Mutating a minibinder against a bifunctional nuclease family protein

The target is a bifunctional nuclease family protein from an Armatimonadota bacterium.

Target sequence: MPFEDENLFEPEEPEERAPERAEELEKRPDRGEVRTREVKVMGIFVEEDVTQNFFVLLRDHRDRQLPILIGAFEASSIAMALQGERPTRPMTHDLLKNVIERLGAKIDSLTIDDLWHETYYAKLALQVNDGLIDIDTRPSDGIAIAVRAGAPIYVAESVLEEAEKRRDGDTETEER

Starting binder: LRFFGRRFYPIGPPALKAFLVWLYYLVNAESEEELKKKEEAEENLLEKAREATKEFLKKEEKRR

Predicted structure:
Amino acid sequence: MPFEDENLFEPEEPEERAPERAEELEKRPDRGEVRTREVKVMGIFVEEDVTQNFFVLLRDHRDRQLPILIGAFEASSIAMALQGERPTRPMTHDLLKNVIERLGAKIDSLTIDDLWHETYYAKLALQVNDGLIDIDTRPSDGIAIAVRAGAPIYVAESVLEEAEKRRDGDTETEER
Amino acid sequence: LRFFGRRFYPIGPPALKAFLVWLYYLVNAESEEELKKKEEAEENLLEKAREATKEFLKKEEKRR
């Protein structure tokens, strides 16, 4: 099955995004165009009082920070990737990356594009033939894969703004 | 470092090995002896993570 025939379908970009097809592009729950900012993975952090609470810290060029709570296994996967350590034990994220690449896809980017009911949502963009497809993923898994692939990580502007508000407490000031 | 009103420590290079050892016992400890080793690994992880905090904060200060 040639991947280039999938581009003849173009079913996802114009139609699953139904917004453009039916002039509904304005209000689909943040599934359309979102302004994003590239972030760097600053590291993995552990909570002092509860050693099973970990987060990954992301930061854009304006020093806006986004801490995302993750599990210990995902934290270890990201931490090893950040330090270039080769695991003595097979890691799921290494296998996932290898499968994606062996099937002919390129890992293009990860975008954390929504925060809904205290849950962050992310999409891993894969370059397949001449198009991109999005795979829903947890941010932890997407970050683990993106770091291994050297792919950029993006965060929606709205998510960064919400995280900054929460870090500053209840203060919503525009006078920074 | 404080996030969510709580204190966090980075898992920087000095703490990575301690983290992996702790994770090993977290997953595999079953006997009373192994559970005790899990507790010891946890304390060591936190010690190394506190140590790494100084390096992280120093690095952040120079960046700004």

All structures and effects described here come from a structural model and are predictions that no experiment has checked.

The first mutant is L16→K. In the binder's first helix, L16 packs against the target's A79, Q83 and E85. With this mutation, engagement with the target will likely be severely impaired. The model can no longer place the binder reliably. Lysine might seem a good partner for E85, but the site probably needs a compact, nonpolar side chain more than a charge.

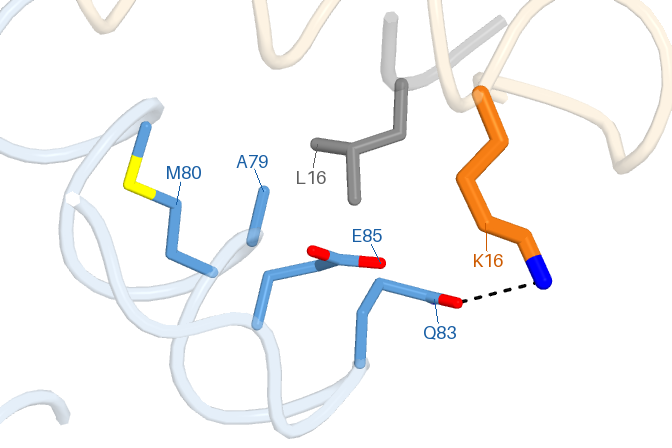
L16→K beside the target's A79, M80, Q83 and E85, with the old side chain gray, the new one orange and target residues blue. Throughout, dashed lines are the polar contacts of just the one model drawn; the text counts only contacts that most of the models share.

P13→S changes a proline in the same helix that only grazes the target's Q83. It leaves a weaker predicted binder. Serine grazes Q83 too, and the only new contacts form elsewhere, so the interface does not explain the loss. Proline's rigidity may help to set the start of the helix.

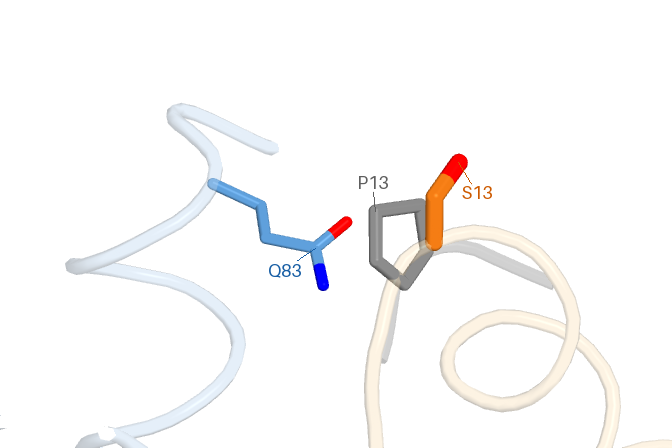
P13→S near the target's Q83.

F8→L lies in the binder's second strand, where the phenylalanine rests on the target's F45, V46, E47 and F55. Predicted affinity rises, and this becomes the best design so far. Leucine keeps all of these partners but V46. Nearby, the binder's R6 gains the target's F55, while its F3 trades F55 and P67 for Q65. A smaller hydrophobic residue may let its neighbors settle more comfortably against the target's sheet.

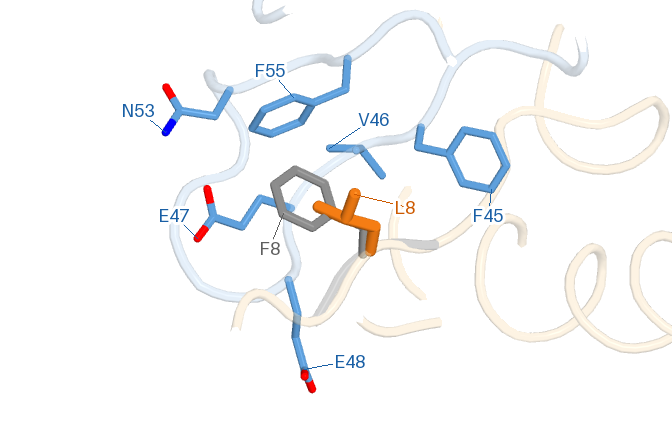
F8→L with the target's F45, V46, E47, E48, N53 and F55.

On that background comes F19→L, at a first-helix position that touches the target's F54, A75 and S76. If the binder takes it on, engagement will likely be badly impaired. No dependable bound arrangement emerges. The ring spans a target strand and helix, and leucine is probably too small to fill the space between them.

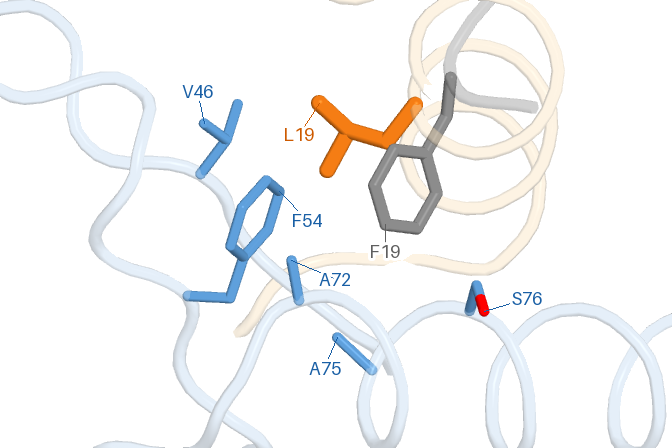
F19→L, laid onto the earlier design's pose, with the target's V46, F54, A72, A75 and S76.

R63→K is near the end of the binder's second helix. The arginine forms a salt bridge with the target's D63 and lies against the target's R59, despite their like charges. The mutation leaves a much weaker predicted binder, with no trustworthy placement. Since the charge is unchanged, what matters may be arginine's flat guanidinium group, which can stack on another arginine while hydrogen bonding to a carboxylate.

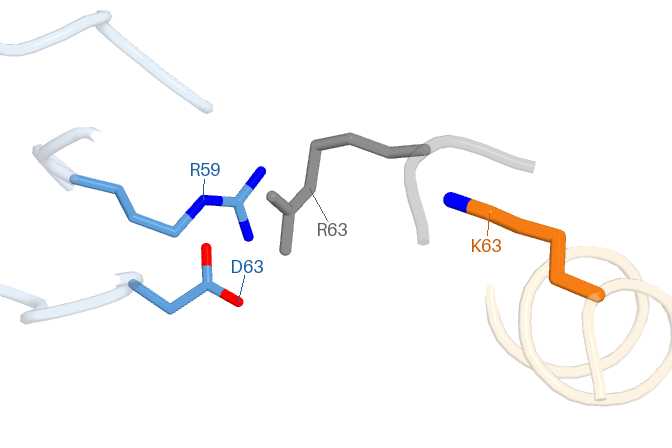
R63→K, laid onto the earlier design's pose, with the target's R59 and D63.

W22→S replaces a first-helix tryptophan that sits against the target's Q52 and F54. Computed affinity falls steeply. Again the model is unsure where the binder goes. Serine offers almost none of the indole's surface, so it presumably leaves a gap beside F54, which the binder's F19 also leans on.

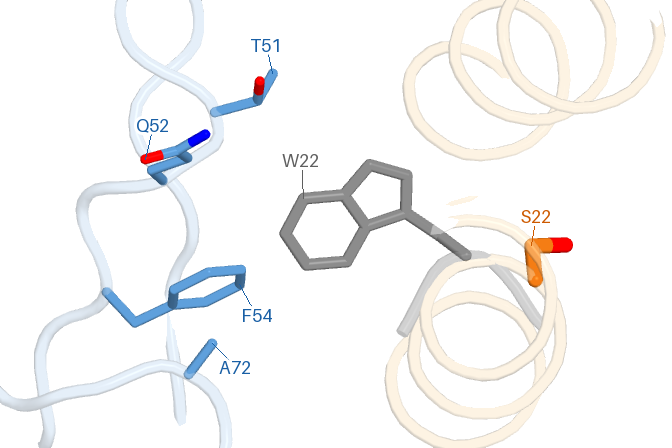
W22→S, laid onto the earlier design's pose, with the target's T51, Q52, F54 and A72.

P10→V is in the second strand, where the proline contacts the target's F45. With valine there, engagement will likely be greatly enhanced, and the best design so far now carries both F8→L and P10→V. Valine also rests on F45, while the binder's F3 picks up the target's P67 and R167, and its F56 reaches the target's M42. This strand pairs with a target strand through backbone hydrogen bonds on either side of position 10. Proline fits poorly in a regular sheet and valine fits very well, so the gain probably comes from a better-formed strand.

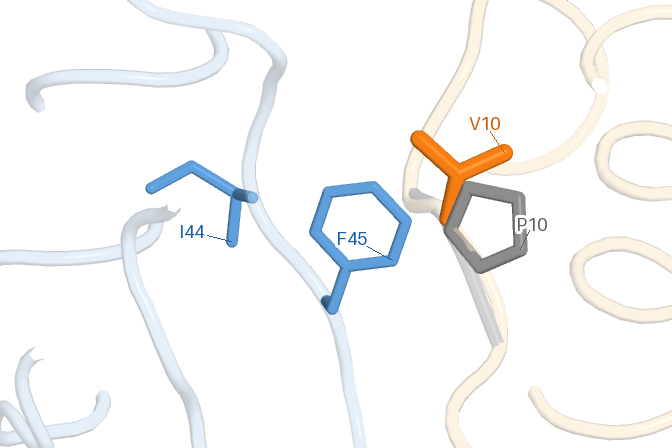
P10→V with the target's I44 and F45.

L16→P returns to the first-helix leucine, which now touches the target's A79, M80, Q83 and E85. It leaves a far weaker binder in the model. Proline makes no lasting contact with the target. The binder's I11 also loses a backbone hydrogen bond to the target's Q83, and its P13 comes away from that residue. The missing leucine surface is the likely cause, perhaps compounded by a distorted helix.

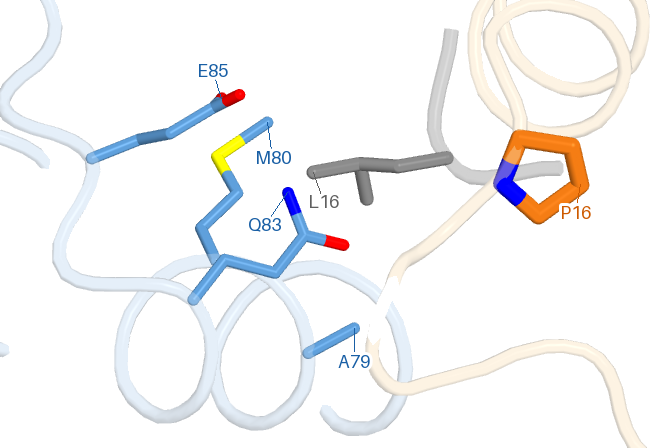
L16→P with the target's A79, M80, Q83 and E85.

G12→Y sits in the loop between the binder's second strand and first helix, where glycine just brushes the target's Q83. Predicted affinity falls. Tyrosine packs against the target's I44, A79, L82 and Q83 and makes hydrogen bonds to all but A79. However, the binder shifts, losing the bond from its I11 to Q83, and the packing of its P13 on Q83 and L16 on A79. The new contacts seem not to repay the cost of making room for the ring.

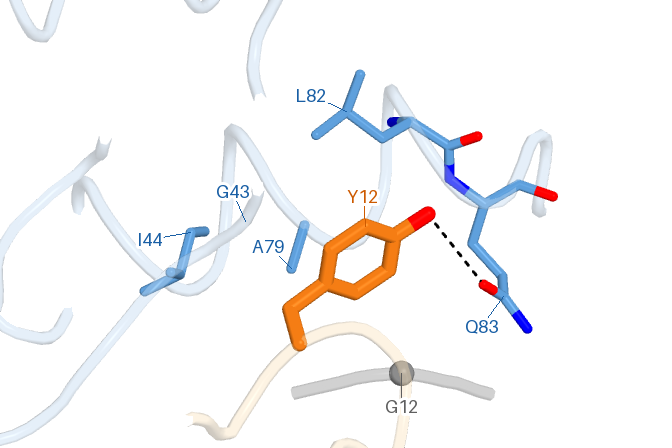
G12→Y with the target's G43, I44, A79, L82 and Q83.

F4→H alters the turn between the binder's two strands, where phenylalanine lies against the target's R166 and R167. Engagement will likely be preserved, and without a clear gain the mutation is not carried forward. Histidine instead touches and hydrogen bonds to the target's D170. The turn appears able to exchange nonpolar packing for polar contacts of similar worth.

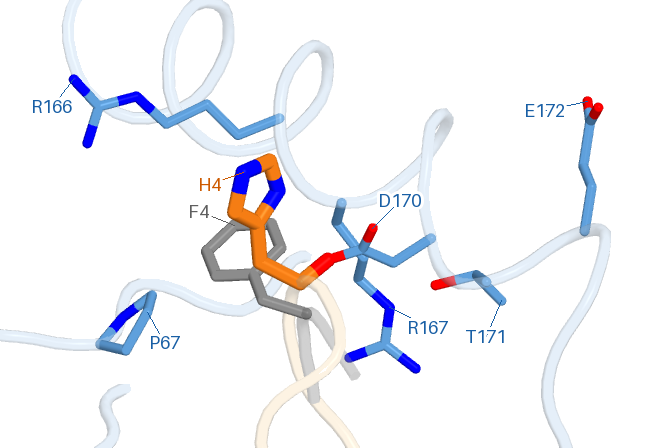
F4→H with the target's P67, R166, R167, D170, T171 and E172.

E42→H changes a second-helix glutamate that touches and hydrogen bonds to T51 in a target loop. It leaves a binder predicted to be much weaker. The model finds no convincing way to seat it. A shorter, stiffer histidine may miss the threonine hydroxyl, though one lost hydrogen bond hardly accounts for so large an effect.

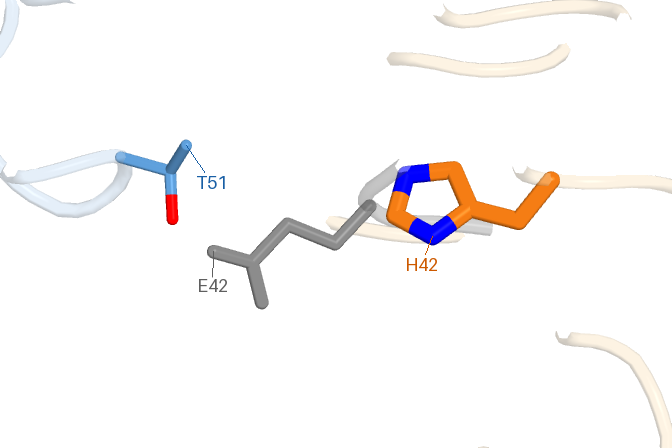
E42→H, laid onto the earlier design's pose, with the target's T51.

A49→V, further along that helix, enlarges a residue that only skims the target's V46. Modelled affinity drops sharply. Valine skims V46 just as alanine does, but the binder's F4 loses the target's R167 and its F56 loses M42. The local contacts offer no explanation. Valine is less comfortable in a helix than alanine and may also crowd the binder's own core.

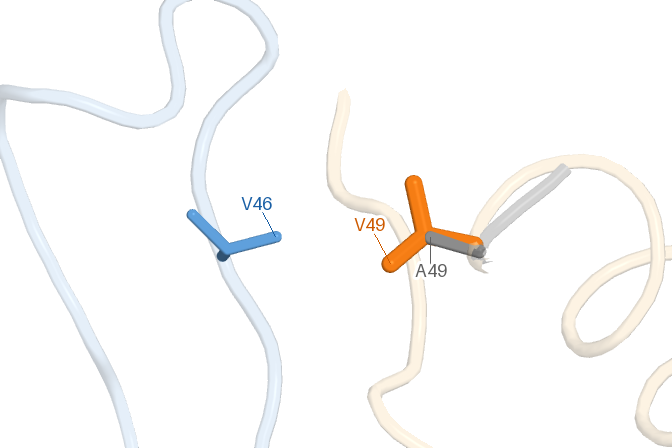
A49→V near the target's V46, with the old binder laid onto the new pose.

L16→D puts an acid in place of the leucine that covers the target's A79, M80, Q83 and E85. Engagement will likely be strongly impaired. Aspartate packs only on Q83 and brings its negative charge close to that of E85. Repulsion probably adds to the damage, but lysine and proline fare badly too, so the shared problem seems to be the loss of leucine's hydrophobic packing.

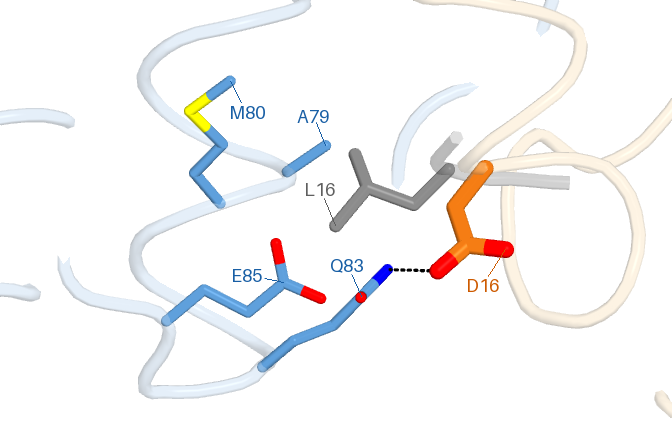
L16→D with the target's A79, M80, Q83 and E85.

F56→I is in the second helix, where the ring lies on the target's M42 and F45. The mutation leaves a far weaker predicted binder. Isoleucine has no persistent target contact, and the salt bridge from the binder's E60 to the target's R59 disappears. Hydrophobicity alone is apparently not enough, and the helix may need the ring's reach to stay seated on the target's sheet.

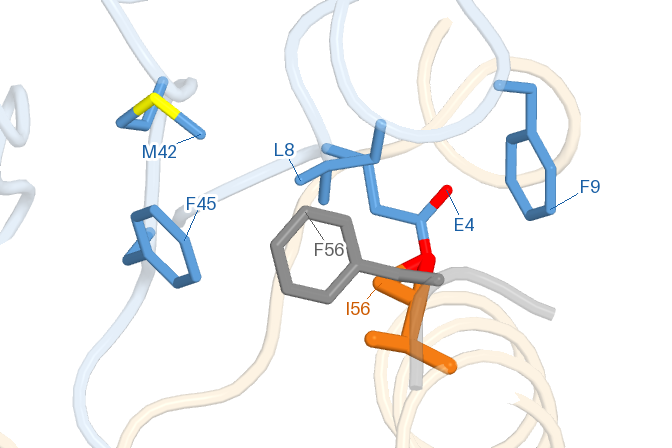
F56→I with the target's E4, L8, F9, M42 and F45.

E60→Q, one turn along, removes the charge from the glutamate that pairs with the target's R59. Computed affinity falls a long way. Glutamine still hydrogen bonds to R59, but the binder's R63 stops packing against it and the binder's F56 leaves the target's M42. Because the two side chains are so alike in shape, the charge is probably what counts, perhaps in part by offsetting the repulsion between the two arginines.

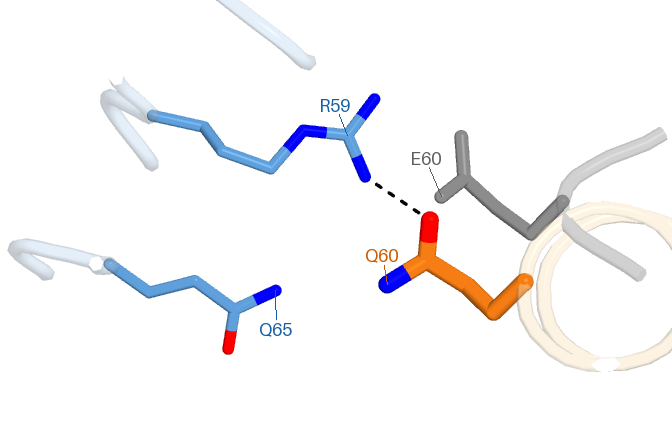
E60→Q with the target's R59 and Q65.

Y9→F removes a hydroxyl from the second strand. The tyrosine pairs its backbone with the target's V46 and rests its ring on E48. Engagement will likely be much impaired. Phenylalanine keeps both interactions, and only the bond from the binder's I11 to the target's Q83 is lost, so the contacts say little about why. The hydroxyl does hydrogen bond to E48 in the starting design, and it may still suit these polar surroundings.

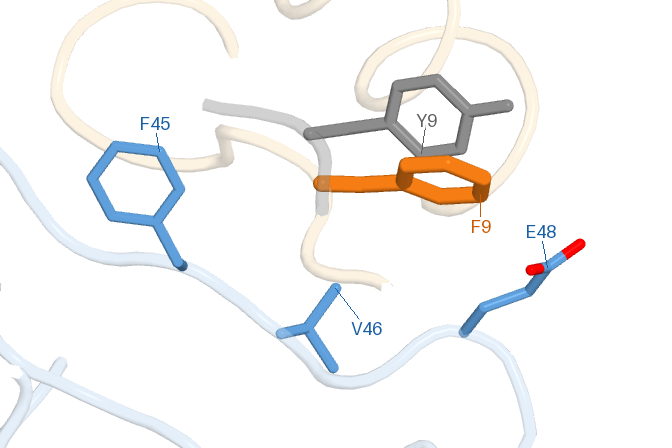
Y9→F with the target's F45, V46 and E48.

L16→Q offers a neutral, polar side chain where leucine meets the target's A79, M80, Q83 and E85. It leaves a much weaker binder by prediction. Glutamine retains only Q83, and the bond from the binder's I11 to that residue goes again. With neither a charge nor a proline ring to blame, this supports the view that the patch around A79 and M80 needs hydrophobic cover.

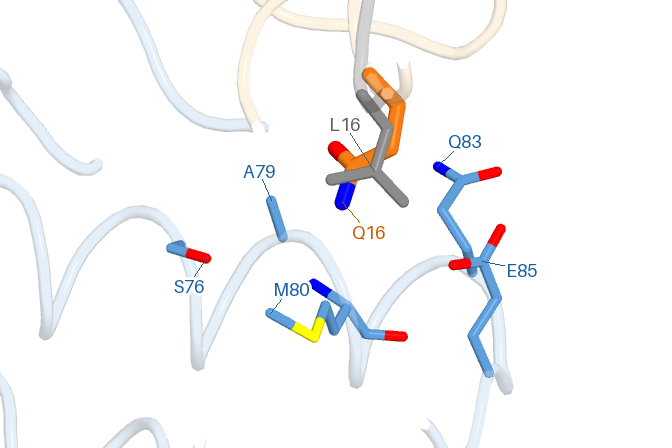
L16→Q with the target's S76, A79, M80, Q83 and E85.

L8→F restores the original second-strand residue, now alongside V10, in place of a leucine that touches the target's F45, E47 and F55. Predicted affinity falls heavily. The ring adds the target's V46 and N53, but the binder's F4 loses R166, its I11 loses the bond to Q83, and its F56 loses M42. Leucine is thus preferred with either proline or valine at position 10, probably because the larger ring disturbs the fit elsewhere.

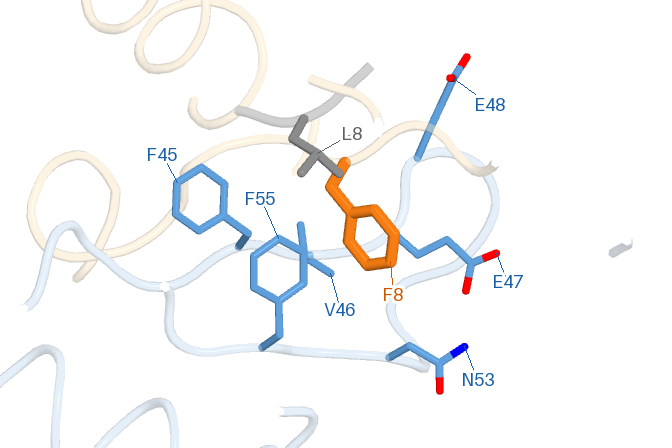
L8→F with the target's F45, V46, E47, E48, N53 and F55.

R6→K, in the same strand, replaces an arginine that packs on the target's E47 and F55 and forms a salt bridge with E47. Engagement will likely be severely impaired. Lysine keeps its packing and salt bridge with E47 but no longer touches F55. Arginine's advantage seems to be that it can serve the acid and the aromatic ring at once.

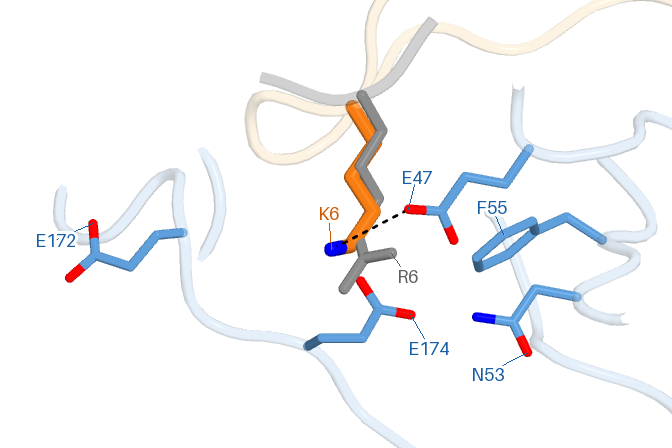
R6→K with the target's E47, N53, F55, E172 and E174.

The best design overall carries F8→L and P10→V. It is predicted to bind far better than the starting design, and the model is confident of its interface.

Final binder: LRFFGRRLYVIGPPALKAFLVWLYYLVNAESEEELKKKEEAEENLLEKAREATKEFLKKEEKRR

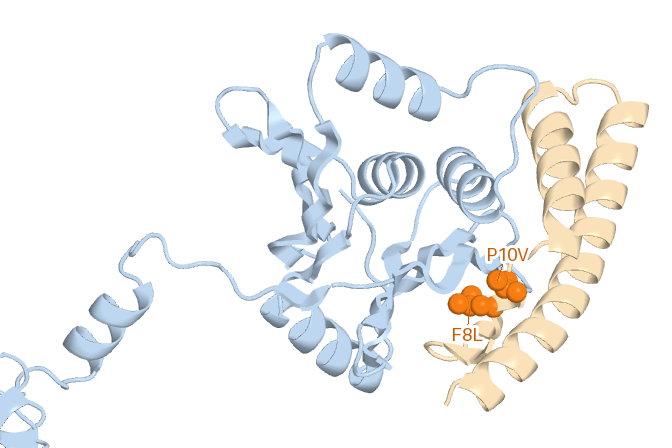
The final complex, with the target pale blue, the binder pale orange and the side chains that differ from the start as orange spheres.

For this target, the predictions favor a binder strand that pairs through R7, Y9 and I11 with the backbone of the target's E48, V46 and I44. Along that strand they favor arginine at 6 against the target's E47 and F55, leucine at 8 and valine at 10 over F45, and tyrosine at 9 beside E48. In the first helix, they favor leucine at 16 on the target's A79 and M80, and large aromatics at 19 and 22 around F54. In the second, they favor phenylalanine at 56 on the target's M42 and F45, glutamate at 42 for T51, glutamate at 60 for R59, and arginine at 63 for D63.

The predictions argue against proline or a polar residue at binder position 16, proline at 10, smaller side chains at 19, 22 or 56, added bulk at 8, 12 or 49, and serine for the proline at 13. Even conservative swaps, such as lysine for arginine or glutamine for glutamate, are costly at the salt bridges tested. Only position 4 appears indifferent, accepting histidine as readily as phenylalanine.